Target, gamma-glutamyl-hercynylcysteine sulfoxide hydrolase from Nocardiaceae (possibly one domain of it): MCRHLGYLGPARGVADVLTAGANSLRVQSWAPKDMRGGGTINADGFGAAWWGPRGVGSYRNAMPIWSDPAIDNTLADVESTAVVAAVRSATVGMPIERTACAPFTDEQWAFSHNGVVFGFPDVLVELASDIPTRDLLTLPAPTDSAVLWVVLKRLFQDHEPEKALRQLASRVLAASPNPRLNLLLGDGRNLYATTVYHSLAVLDTGDSVTIASEPLDDDPRWNPIGDHKFVCANPGSVDITDLD

Starting binder, a 125-residue nanobody: QVQLQESGGGLVQAGGSLRLSCAASGHTFSIKNIGWFRQAPGKEREFVGAIRWNSRIRSYADSVKDRFTISRDNAKNTVYLEMNNLKPEDTAVYYCAAVVYSAGITYESGDYNYWGQGTQVTVSS

Backbone model:
């Protein structure tokens, strides 16, 4: 089980986004409150992506978020109005390495998958069949989550972001037995999320929105998101609908 | 202790628009959600959408997604349901309801504490 977070609002330090609150993403990595499906410590890496004047910035490391000095040093000086971040607990048999850590990024997007695609790789062969050979040969990592990222980027060619993410979730649900598909996608202006099995909550403060695997604090405005939901959020609105 | 009054119902042609209002009074500080439900003759009351009282977090049923919008005017303690591109299957009595204890959006009609009397919406083809 991984954990992820998306933030849109007034500029904040990236380190502040990862570490603020009594149940921050950093705290959740070693002391999670939601342990459904046998929750564990997220010691297999972390990452953050942010949007700045020069495009998408990112930082990822295979070490636990609580042990990486970059949080208090390098990332402390980076500010952004938009952050996507994740902490990782690798599925058995998956590599523990920097390039397997979410969020996966390109020049526009940041993507995180919290969950498992049971039956990988076999169940994803048909879904990945339209992916150019070069993109398959250059996967960030040999993981179910990395394949989902590359498939999603293909879907952006034919679909708006919301429809692309819904179609990805729908096709994985049809192909895998009881998959776990909490997906989080950001472009610096919008956040999109799905829930399949794992927890999610959203906080709207009026000028900011935060989506997180667990509430970051005891603010009574935290709204838990039910199972099989789709969330579309930006500064000014949060819309929750059924995923299916 | 919370009173809800719907208004704005009526007859409209398919493709048309209506805006329903839900005015809340009484102990409104206790409200956590306002929800909209509808009930066609012979059918169960169904969820249309809801809004958190003090935020912009909203949820919509799939059948009305992209056509209906919920908004709030804090100064008037009023929630609106803006219905666009109406279809004959949207014909129903529309109710607003309030829940006074909830951690999040509440979807089940049985979990709502206070109800308005309803307003009729009729969409002709």
């Amino acid at each position: 089980m991984c954990r992820h977070l998306g933030y849109l609002g007034p500029a904040r330090g990236v380190a502040d986004v990862l570490t603020a609150g009594a149940n921050s993403l950093r705290v959740q990595s070693w002391a999670p409150k939601d342990m459904r499906g046998g929750g564990t410590i997220n010691a297999d890496g972390f990452g953050a992506a942010w949007w700045g004047p020069r495009g998408v910035g990112s930082y990822r490391n295979a070490m636990p978020i609580w042990s990486d000095p970059a949080i208090d040093n390098t990332l402390a000086d980076v500010e952004s109005t938009a952050v996507v971040a994740a902490v990782r607990s690798a599925t058995v048999g998956m590599p523990i390495e920097r390039t397997a850590c979410a969020p996966f990024t390109d020049e526009q997007w940041a993507f995180s998958h919290n969950g498992v695609v049971f039956g990988f790789p076999d169940v994803l062969v048909e879904l990945a069949s339209d992916i150019p050979t070069r993109d398959l040969l250059t996967l960030p990592a040999p993981t179910d989550s990395a394949v989902l990222w590359v498939v999603l980027k293909r879907l952006f060619q034919d679909h708006e972001p919301e429809k692309a993410l819904r179609q990805l979730a729908s096709r994985v649900l049809a192909a895998s037995p009881n998959p776990r598909l909490n997906l989080l996608l950001g472009d610096g202006r919008n956040l999109y999320a799905t829930t399949v099995y794992h927890s999610l909550a959203v906080l709207d403060t009026g000028d900011s929105v935060t989506i997180a695997s667990e509430p970051l604090d005891d603010d009574p405005r935290w709204n838990p998101i039910g199972d099989h939901k789709f969330v579309c959020a930006n500064p000014g609105s949060v819309d929750i609908t059924d995923l299916d | 202790q919370v009173q809800l009054q719907e208004s704005g119902g009526g007859l409209v042609q398919a493709g048309g628009s209506l805006r329903l209002s839900c005015a809340a009074s009484g102990h409104t500080f206790s409200i956590k959600n306002i929800g909209w439900f509808r009930q066609a003759p012979g059918k169960e009351r169904e969820f249309v959408g809801a809004i958190r009282w003090n935020s912009r977090i909203r949820s919509y049923a799939d059948s009305v997604k992209d056509r209906f919008t919920i908004s709030r005017d804090n100064a008037k303690n009023t929630v609106y349901l803006e219905m666009n591109n109406l279809k004959p299957e949207d014909t129903a009595v529309y109710y607003c309801a309030a829940v006074v204890y909830s951690a999040g959006i509440t979807y089940e009609s049985g979990d709502y504490n206070y109800w308005g009397q309803g307003t009729q919406v009729t969409v002709s083809s």

Residues are numbered sequentially along each chain, not by an antibody scheme. All structures and effects on binding described here are computational predictions, not measurements.

The site comprises the target's Ser237–Asp242 strand, the strand residues Val202, Asp204 and Lys229, and the Pro220–Pro224 loop. In the starting design, binder residues 56–60, running from CDR2 into the framework, pair backbone to backbone with the target's Val238 and Ile240. The binder's Arg52 and part of CDR3 meet the target loop, and its Tyr107 reaches the target's Lys229.

## Variant 1: Gly104→Asp

Gly104→Asp is evaluated for its effect on binding, and the predicted call is strongly unfavorable. The binder's Gly104, in CDR3, only grazes the target's Asn223 and Pro224, yet with aspartate the complex cannot be modelled reliably. There may be little room for a side chain here, or the loop may need a backbone shape that glycine adopts most easily. The starting design remains the running best.

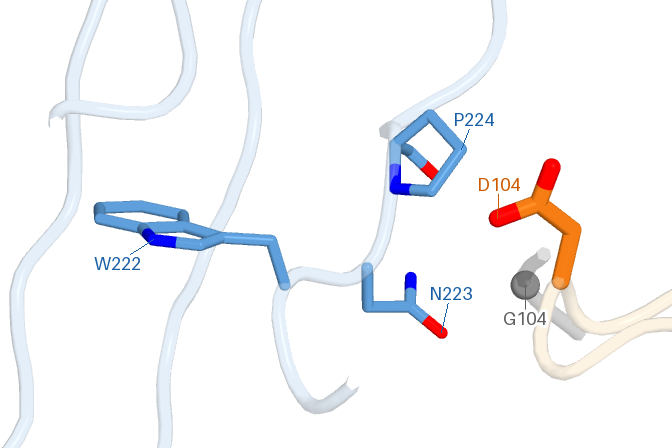
Gly104→Asp is laid onto the earlier design's pose near Trp222, Asn223 and Pro224, with the old side chain gray, the new one orange and target residues blue. The close-ups each come from a single predicted structure, whose polar contacts are dashed; the text follows the consensus of the predictions, so the two can differ.

## Variant 2: Asn113→His

The computed binding call for Asn113→His is no appreciable change. Neither residue at this CDR3 position keeps a lasting contact with the target. Elsewhere, the binder's Arg56 gains a hydrogen bond to the backbone of the target's Pro235, without evident benefit. The change is not kept.

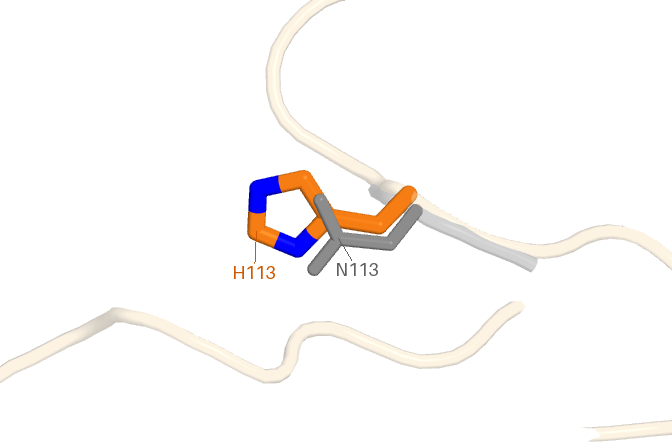
Asn113→His is shown with no target residue close enough to draw.

## Variant 3: Phe29→Ser

For predicted binding, Phe29→Ser is beneficial. This CDR1 position makes no persistent target contact with either side chain, so the contacts do not explain the gain. Replacing a bulky aromatic with a small polar residue may affect how the binder's loops settle. The variant becomes the running best.

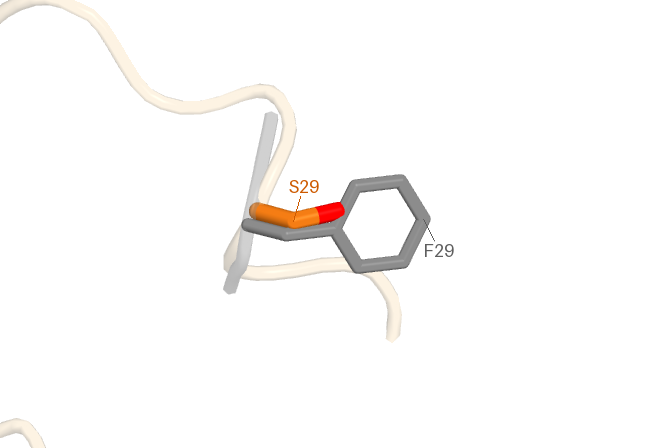
Phe29→Ser is shown with no target residue near enough to appear.

## Variant 4: Ser55→Glu

Ser55→Glu is predicted to reduce binding sharply. The binder's Ser55, in CDR2, rests against the target's Asp204, and the glutamate variant has no dependable bound arrangement. A longer, negative side chain beside that aspartate plausibly brings both crowding and repulsion. Ser55 stays.

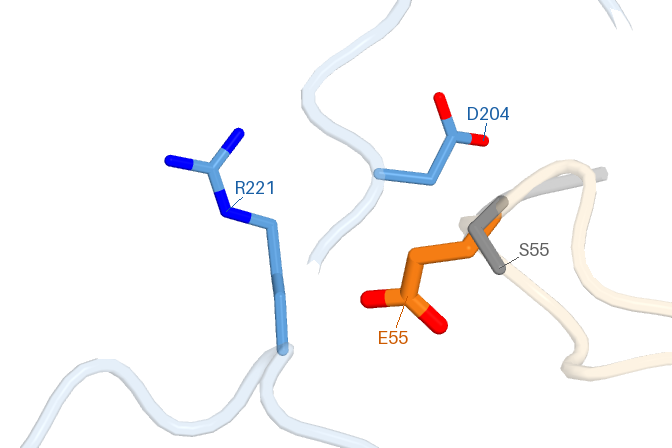
Ser55→Glu is shown with the target's Asp204 and Arg221.

## Variant 5: Arg56→Asn + Ala103→Glu

Relative to the running best, Arg56→Asn + Ala103→Glu improves modelled binding. In CDR2, Asn56 preserves the arginine's backbone hydrogen bond to the target's Asp204 and its contact with Gly236. It also pairs with the target's Val238 and adds a hydrogen bond to the Gly236 backbone, which a short amide seems well suited to reach.

In CDR3, Ala103 lies against the target's Pro224, whereas Glu103 only skims Trp222, Asn223 and Pro224. The binder's Arg52 recovers the hydrogen bond to Asn223 seen in the starting design, and its Ser55 loses contact with Asp204. Neither change can be credited alone, and both are carried into the new running best.

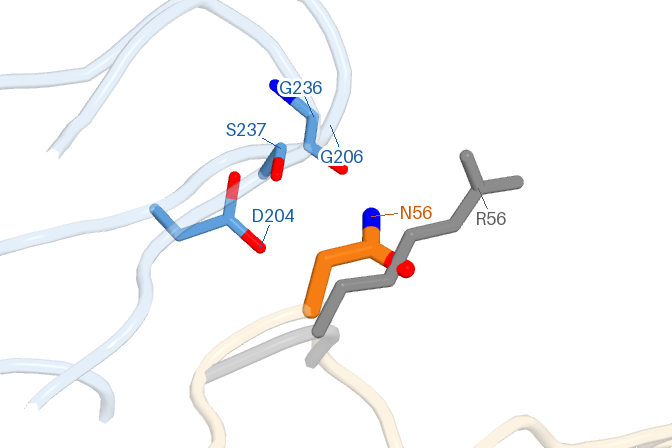
Arg56→Asn is shown with the target's Asp204, Gly206, Gly236 and Ser237.

## Variant 6: Tyr101→Asn + Glu103→Pro

The expected affinity with Tyr101→Asn + Glu103→Pro roughly equals that of the running best. CDR3 position 101 has no sustained target contact before or after. Pro103 sits more firmly against the target's Pro224 than glutamate does, and the binder's Ile57 gains contact with Val202. Unless the changes offset each other, position 103 appears tolerant of quite different side chains. Neither is kept.

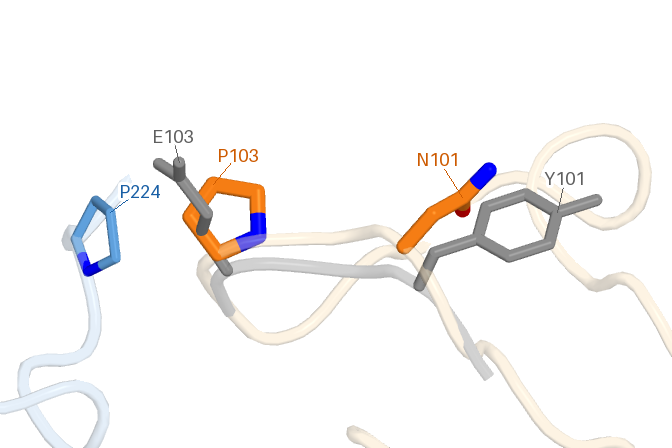
Glu103→Pro and Tyr101→Asn are shown with the target's Pro224.

## Variant 7: Tyr107→Lys

Tyr107→Lys receives a strongly unfavorable prediction for binding. The binder's Tyr107, in CDR3, lies against the target's Lys229, and with lysine no credible docking emerges. The change removes the ring and its hydroxyl and puts a positive charge beside another, any of which could contribute. Tyr107 stays.

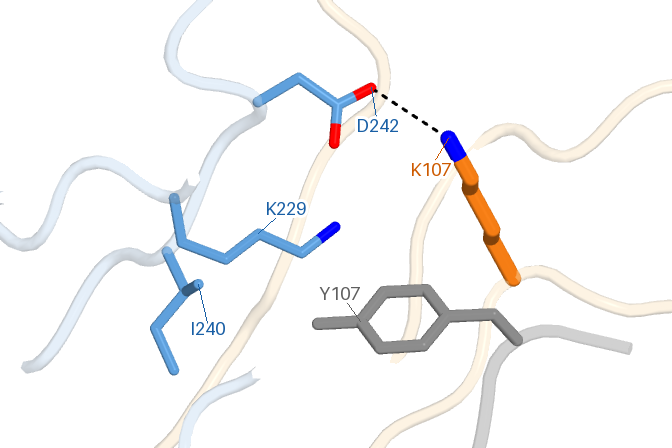
Tyr107→Lys is shown with the target's Lys229, Ile240 and Asp242.

## Variant 8: Arg58→Tyr

The predicted call for Arg58→Tyr is a large loss of binding. Tyrosine at this CDR2 position maintains the backbone pairing with the target's Val238 and Ile240, but cannot form the arginine's salt bridge with Asp239. A new salt bridge between the binder's Lys65 and the target's Glu162 does not compensate. The charge pair at Asp239 therefore seems to supply something that strand pairing alone cannot. Arg58 is retained.

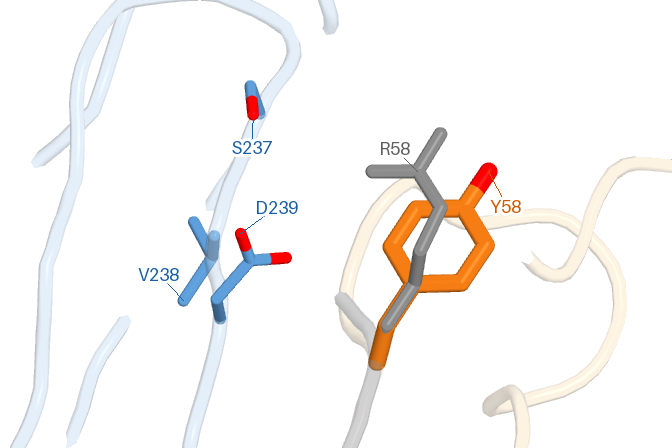
Arg58→Tyr is shown with the target's Ser237, Val238 and Asp239.

## Variant 9: Gly104→Phe

For computed binding, Gly104→Phe is very harmful. Phenylalanine makes fuller contact with the target's Pro224 than glycine does. The binder's Arg52 also gains hydrogen bonds to the backbone of Arg221 and Trp222, and its Ile57 meets Val202. However, the binder's Ile105 loses its backbone hydrogen bond to the target's Asn223. Together with the aspartate result, this suggests that a side chain at 104 disturbs the fit of CDR3, whether charged or hydrophobic. Gly104 stays.

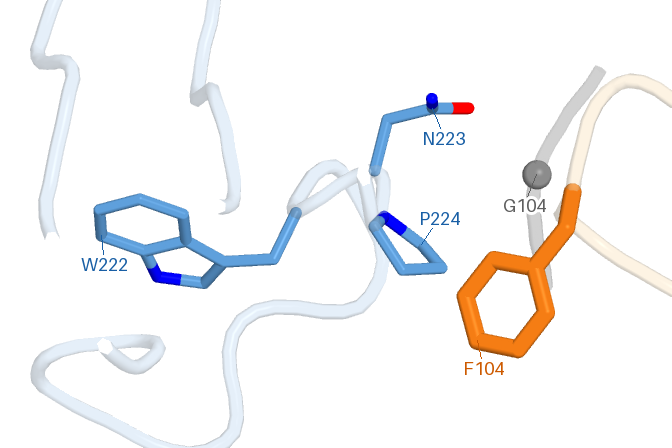
Gly104→Phe is shown with the target's Trp222, Asn223 and Pro224.

## Variant 10: Arg52→Leu

Arg52→Leu is predicted to weaken binding greatly. The binder's Arg52, in CDR2, hydrogen-bonds to the target's Asn223. Leucine still touches that residue, but its side chain cannot donate a hydrogen bond. This polar loop apparently needs a long donor more than a hydrophobic neighbor. The change is dropped.

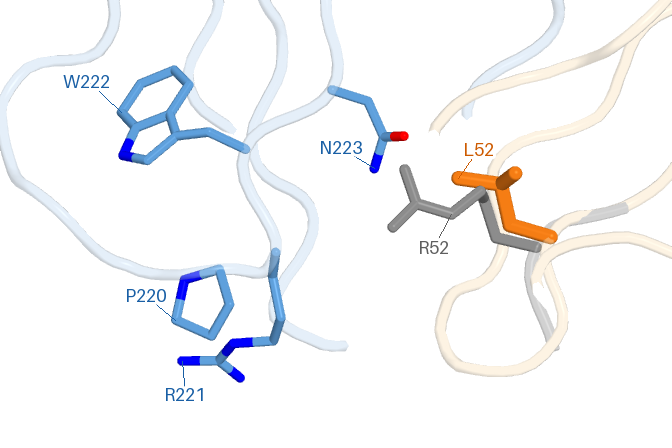
Arg52→Leu is shown with the target's Pro220, Arg221, Trp222 and Asn223.

## Variant 11: Asn56→Glu + Gly104→Lys

Compared with the running best, Asn56→Glu + Gly104→Lys reduces modelled binding severely. No trustworthy complex remains to show the fate of the binder's Asn56 bonds to Asp204, Gly236 and Val238. Glutamate lacks the amide donor and brings negative charge near the target's Asp204. Lysine occupies a position where aspartate and phenylalanine each fare badly alone, so it could account for the loss by itself. The effects cannot be separated, and neither change is kept.

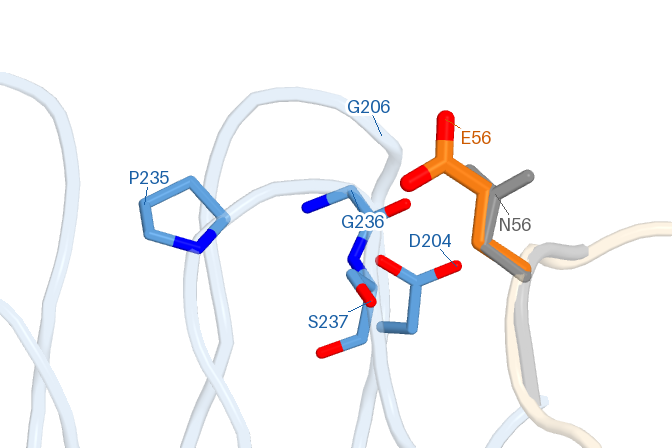
Asn56→Glu is laid onto the earlier design's pose near the target's Asp204, Pro235, Gly236 and Ser237.

## Variant 12: Tyr107→Phe

The predicted affinity with Tyr107→Phe trails that of the running best by a wide margin. The ring still lies against the target's Lys229. The binder's Arg52 even gains a hydrogen bond to the Trp222 backbone, and its Ile57 gains contact with Ile240, so the contacts do not account for the loss. Both lysine and phenylalanine lack the tyrosine hydroxyl, which suggests that it matters, although no bonding partner is evident on the target. Tyr107 is retained.

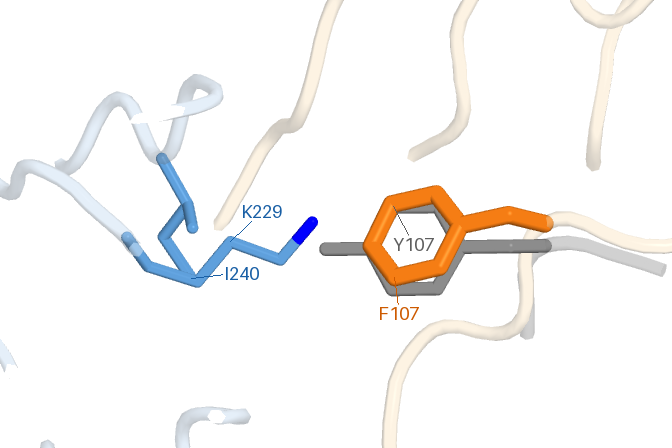
Tyr107→Phe is shown with the target's Lys229 and Ile240.

## Variant 13: Asn54→Asp

Asn54→Asp is assessed for its effect on binding, and the computed call is favorable. Asn54, in CDR2, has no stable target contact, whereas Asp54 settles against the target's Arg221. The binder's Glu103 also closes onto Pro224. Aspartate adds negative charge with almost no change in size, so attraction to the arginine is a likely explanation, though no salt bridge is identified. This variant becomes the running best.

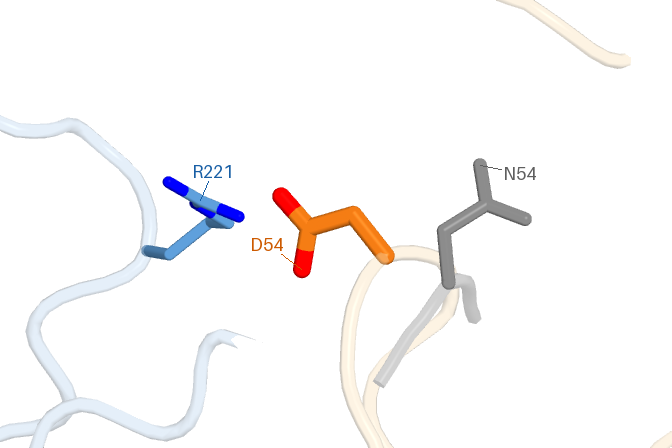
Asn54→Asp is shown with the target's Arg221.

## Variant 14: Ser59→Trp + Gly104→Ser

The modelled binding call for Ser59→Trp + Gly104→Ser is a large loss. In CDR2, tryptophan contacts the target's Asn223 and Ile240 but gives up the serine's hydrogen bond to the Ile240 backbone. Ser104 only brushes Pro224. The binder's Glu103 loses its hold on Pro224, and its Ile105 loses the backbone hydrogen bond to Asn223, as it does with Phe104.

New contacts from the binder's Arg52, Ser55 and Tyr60, to Asn223, Asp204 and Asp239 respectively, do not offset this. Either change could be responsible, and both are discarded.

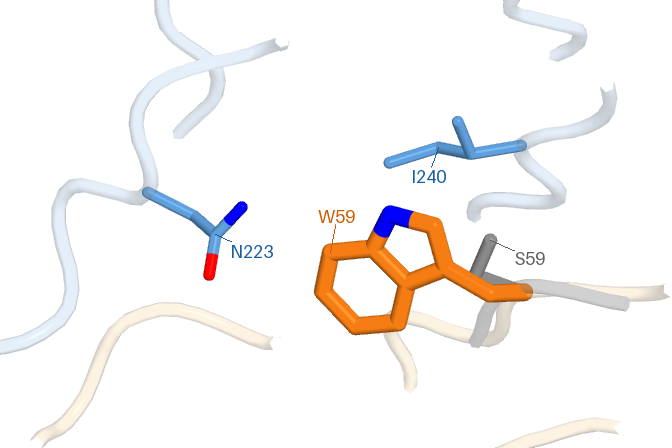
Ser59→Trp is shown with the target's Asn223 and Ile240.

## Variant 15: Ile57→Gln

For predicted binding, Ile57→Gln is highly detrimental. The binder's Ile57, in CDR2, nestles among the target's Val202, Asp204, Asn223, Val238 and Ile240, and the glutamine variant cannot be placed with any certainty. A polar amide is probably a poor substitute for a branched hydrocarbon in this largely hydrophobic patch. Ile57 stays.

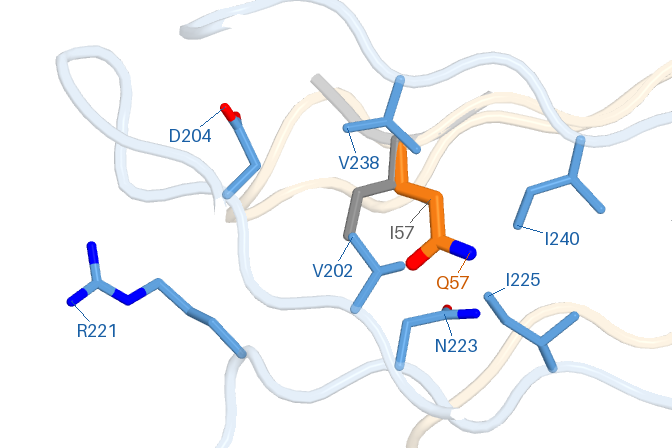
Ile57→Gln is laid onto the earlier design's pose among the target's Val202, Asp204, Asn223, Val238 and Ile240.

## Resulting design

The overall best is variant 13, which carries Phe29→Ser + Asn54→Asp + Arg56→Asn + Ala103→Glu. Its predicted binding is far better than that of the starting design, and its interface is modelled with confidence.

Final sequence: QVQLQESGGGLVQAGGSLRLSCAASGHTSSIKNIGWFRQAPGKEREFVGAIRWDSNIRSYADSVKDRFTISRDNAKNTVYLEMNNLKPEDTAVYYCAAVVYSEGITYESGDYNYWGQGTQVTVSS

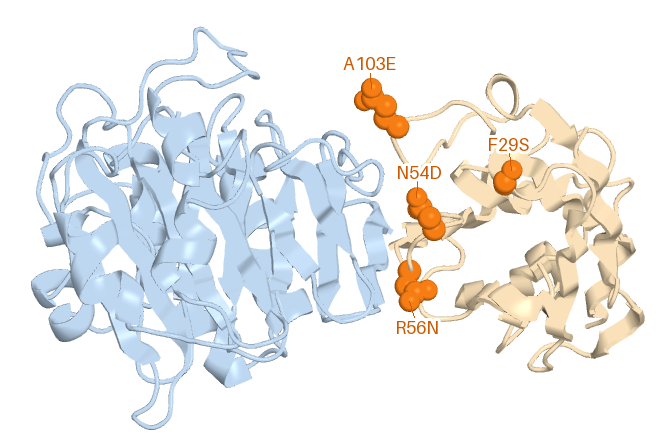
The whole final complex shows the target in pale blue and the binder in pale orange, with side chains that differ from the start as orange spheres.

## What the target wants from a binder

The predictions favor a binder whose residues 56–60 pair with the target's Val238–Ile240 strand. Along it, they favor hydrophobic Ile57 against Val202, Val238 and Ile240, and positive Arg58 opposite Asp239. Asn56 and Ser59 provide small side chains that hydrogen-bond to the target backbone, although neither position is tested alone.

At the target's Pro220–Pro224 loop, they favor a long donor at binder position 52, a short acid at 54 beside Arg221, and glycine at 104, which appears to let Ile105 bond to Asn223. Against the target's Lys229, tyrosine at 107 is preferred even to phenylalanine. Binder positions 101, 103 and 113 appear more permissive, and serine is favored at 29 for reasons the contacts do not reveal.

The changes to avoid, by these predictions, are a side chain at binder position 104, glutamate at 55 beside the target's Asp204, a polar amide at 57, and loss of either Arg52 or Arg58. Added contact elsewhere does not make up for losing the hydrogen bonds to Asn223 or the salt bridge to Asp239.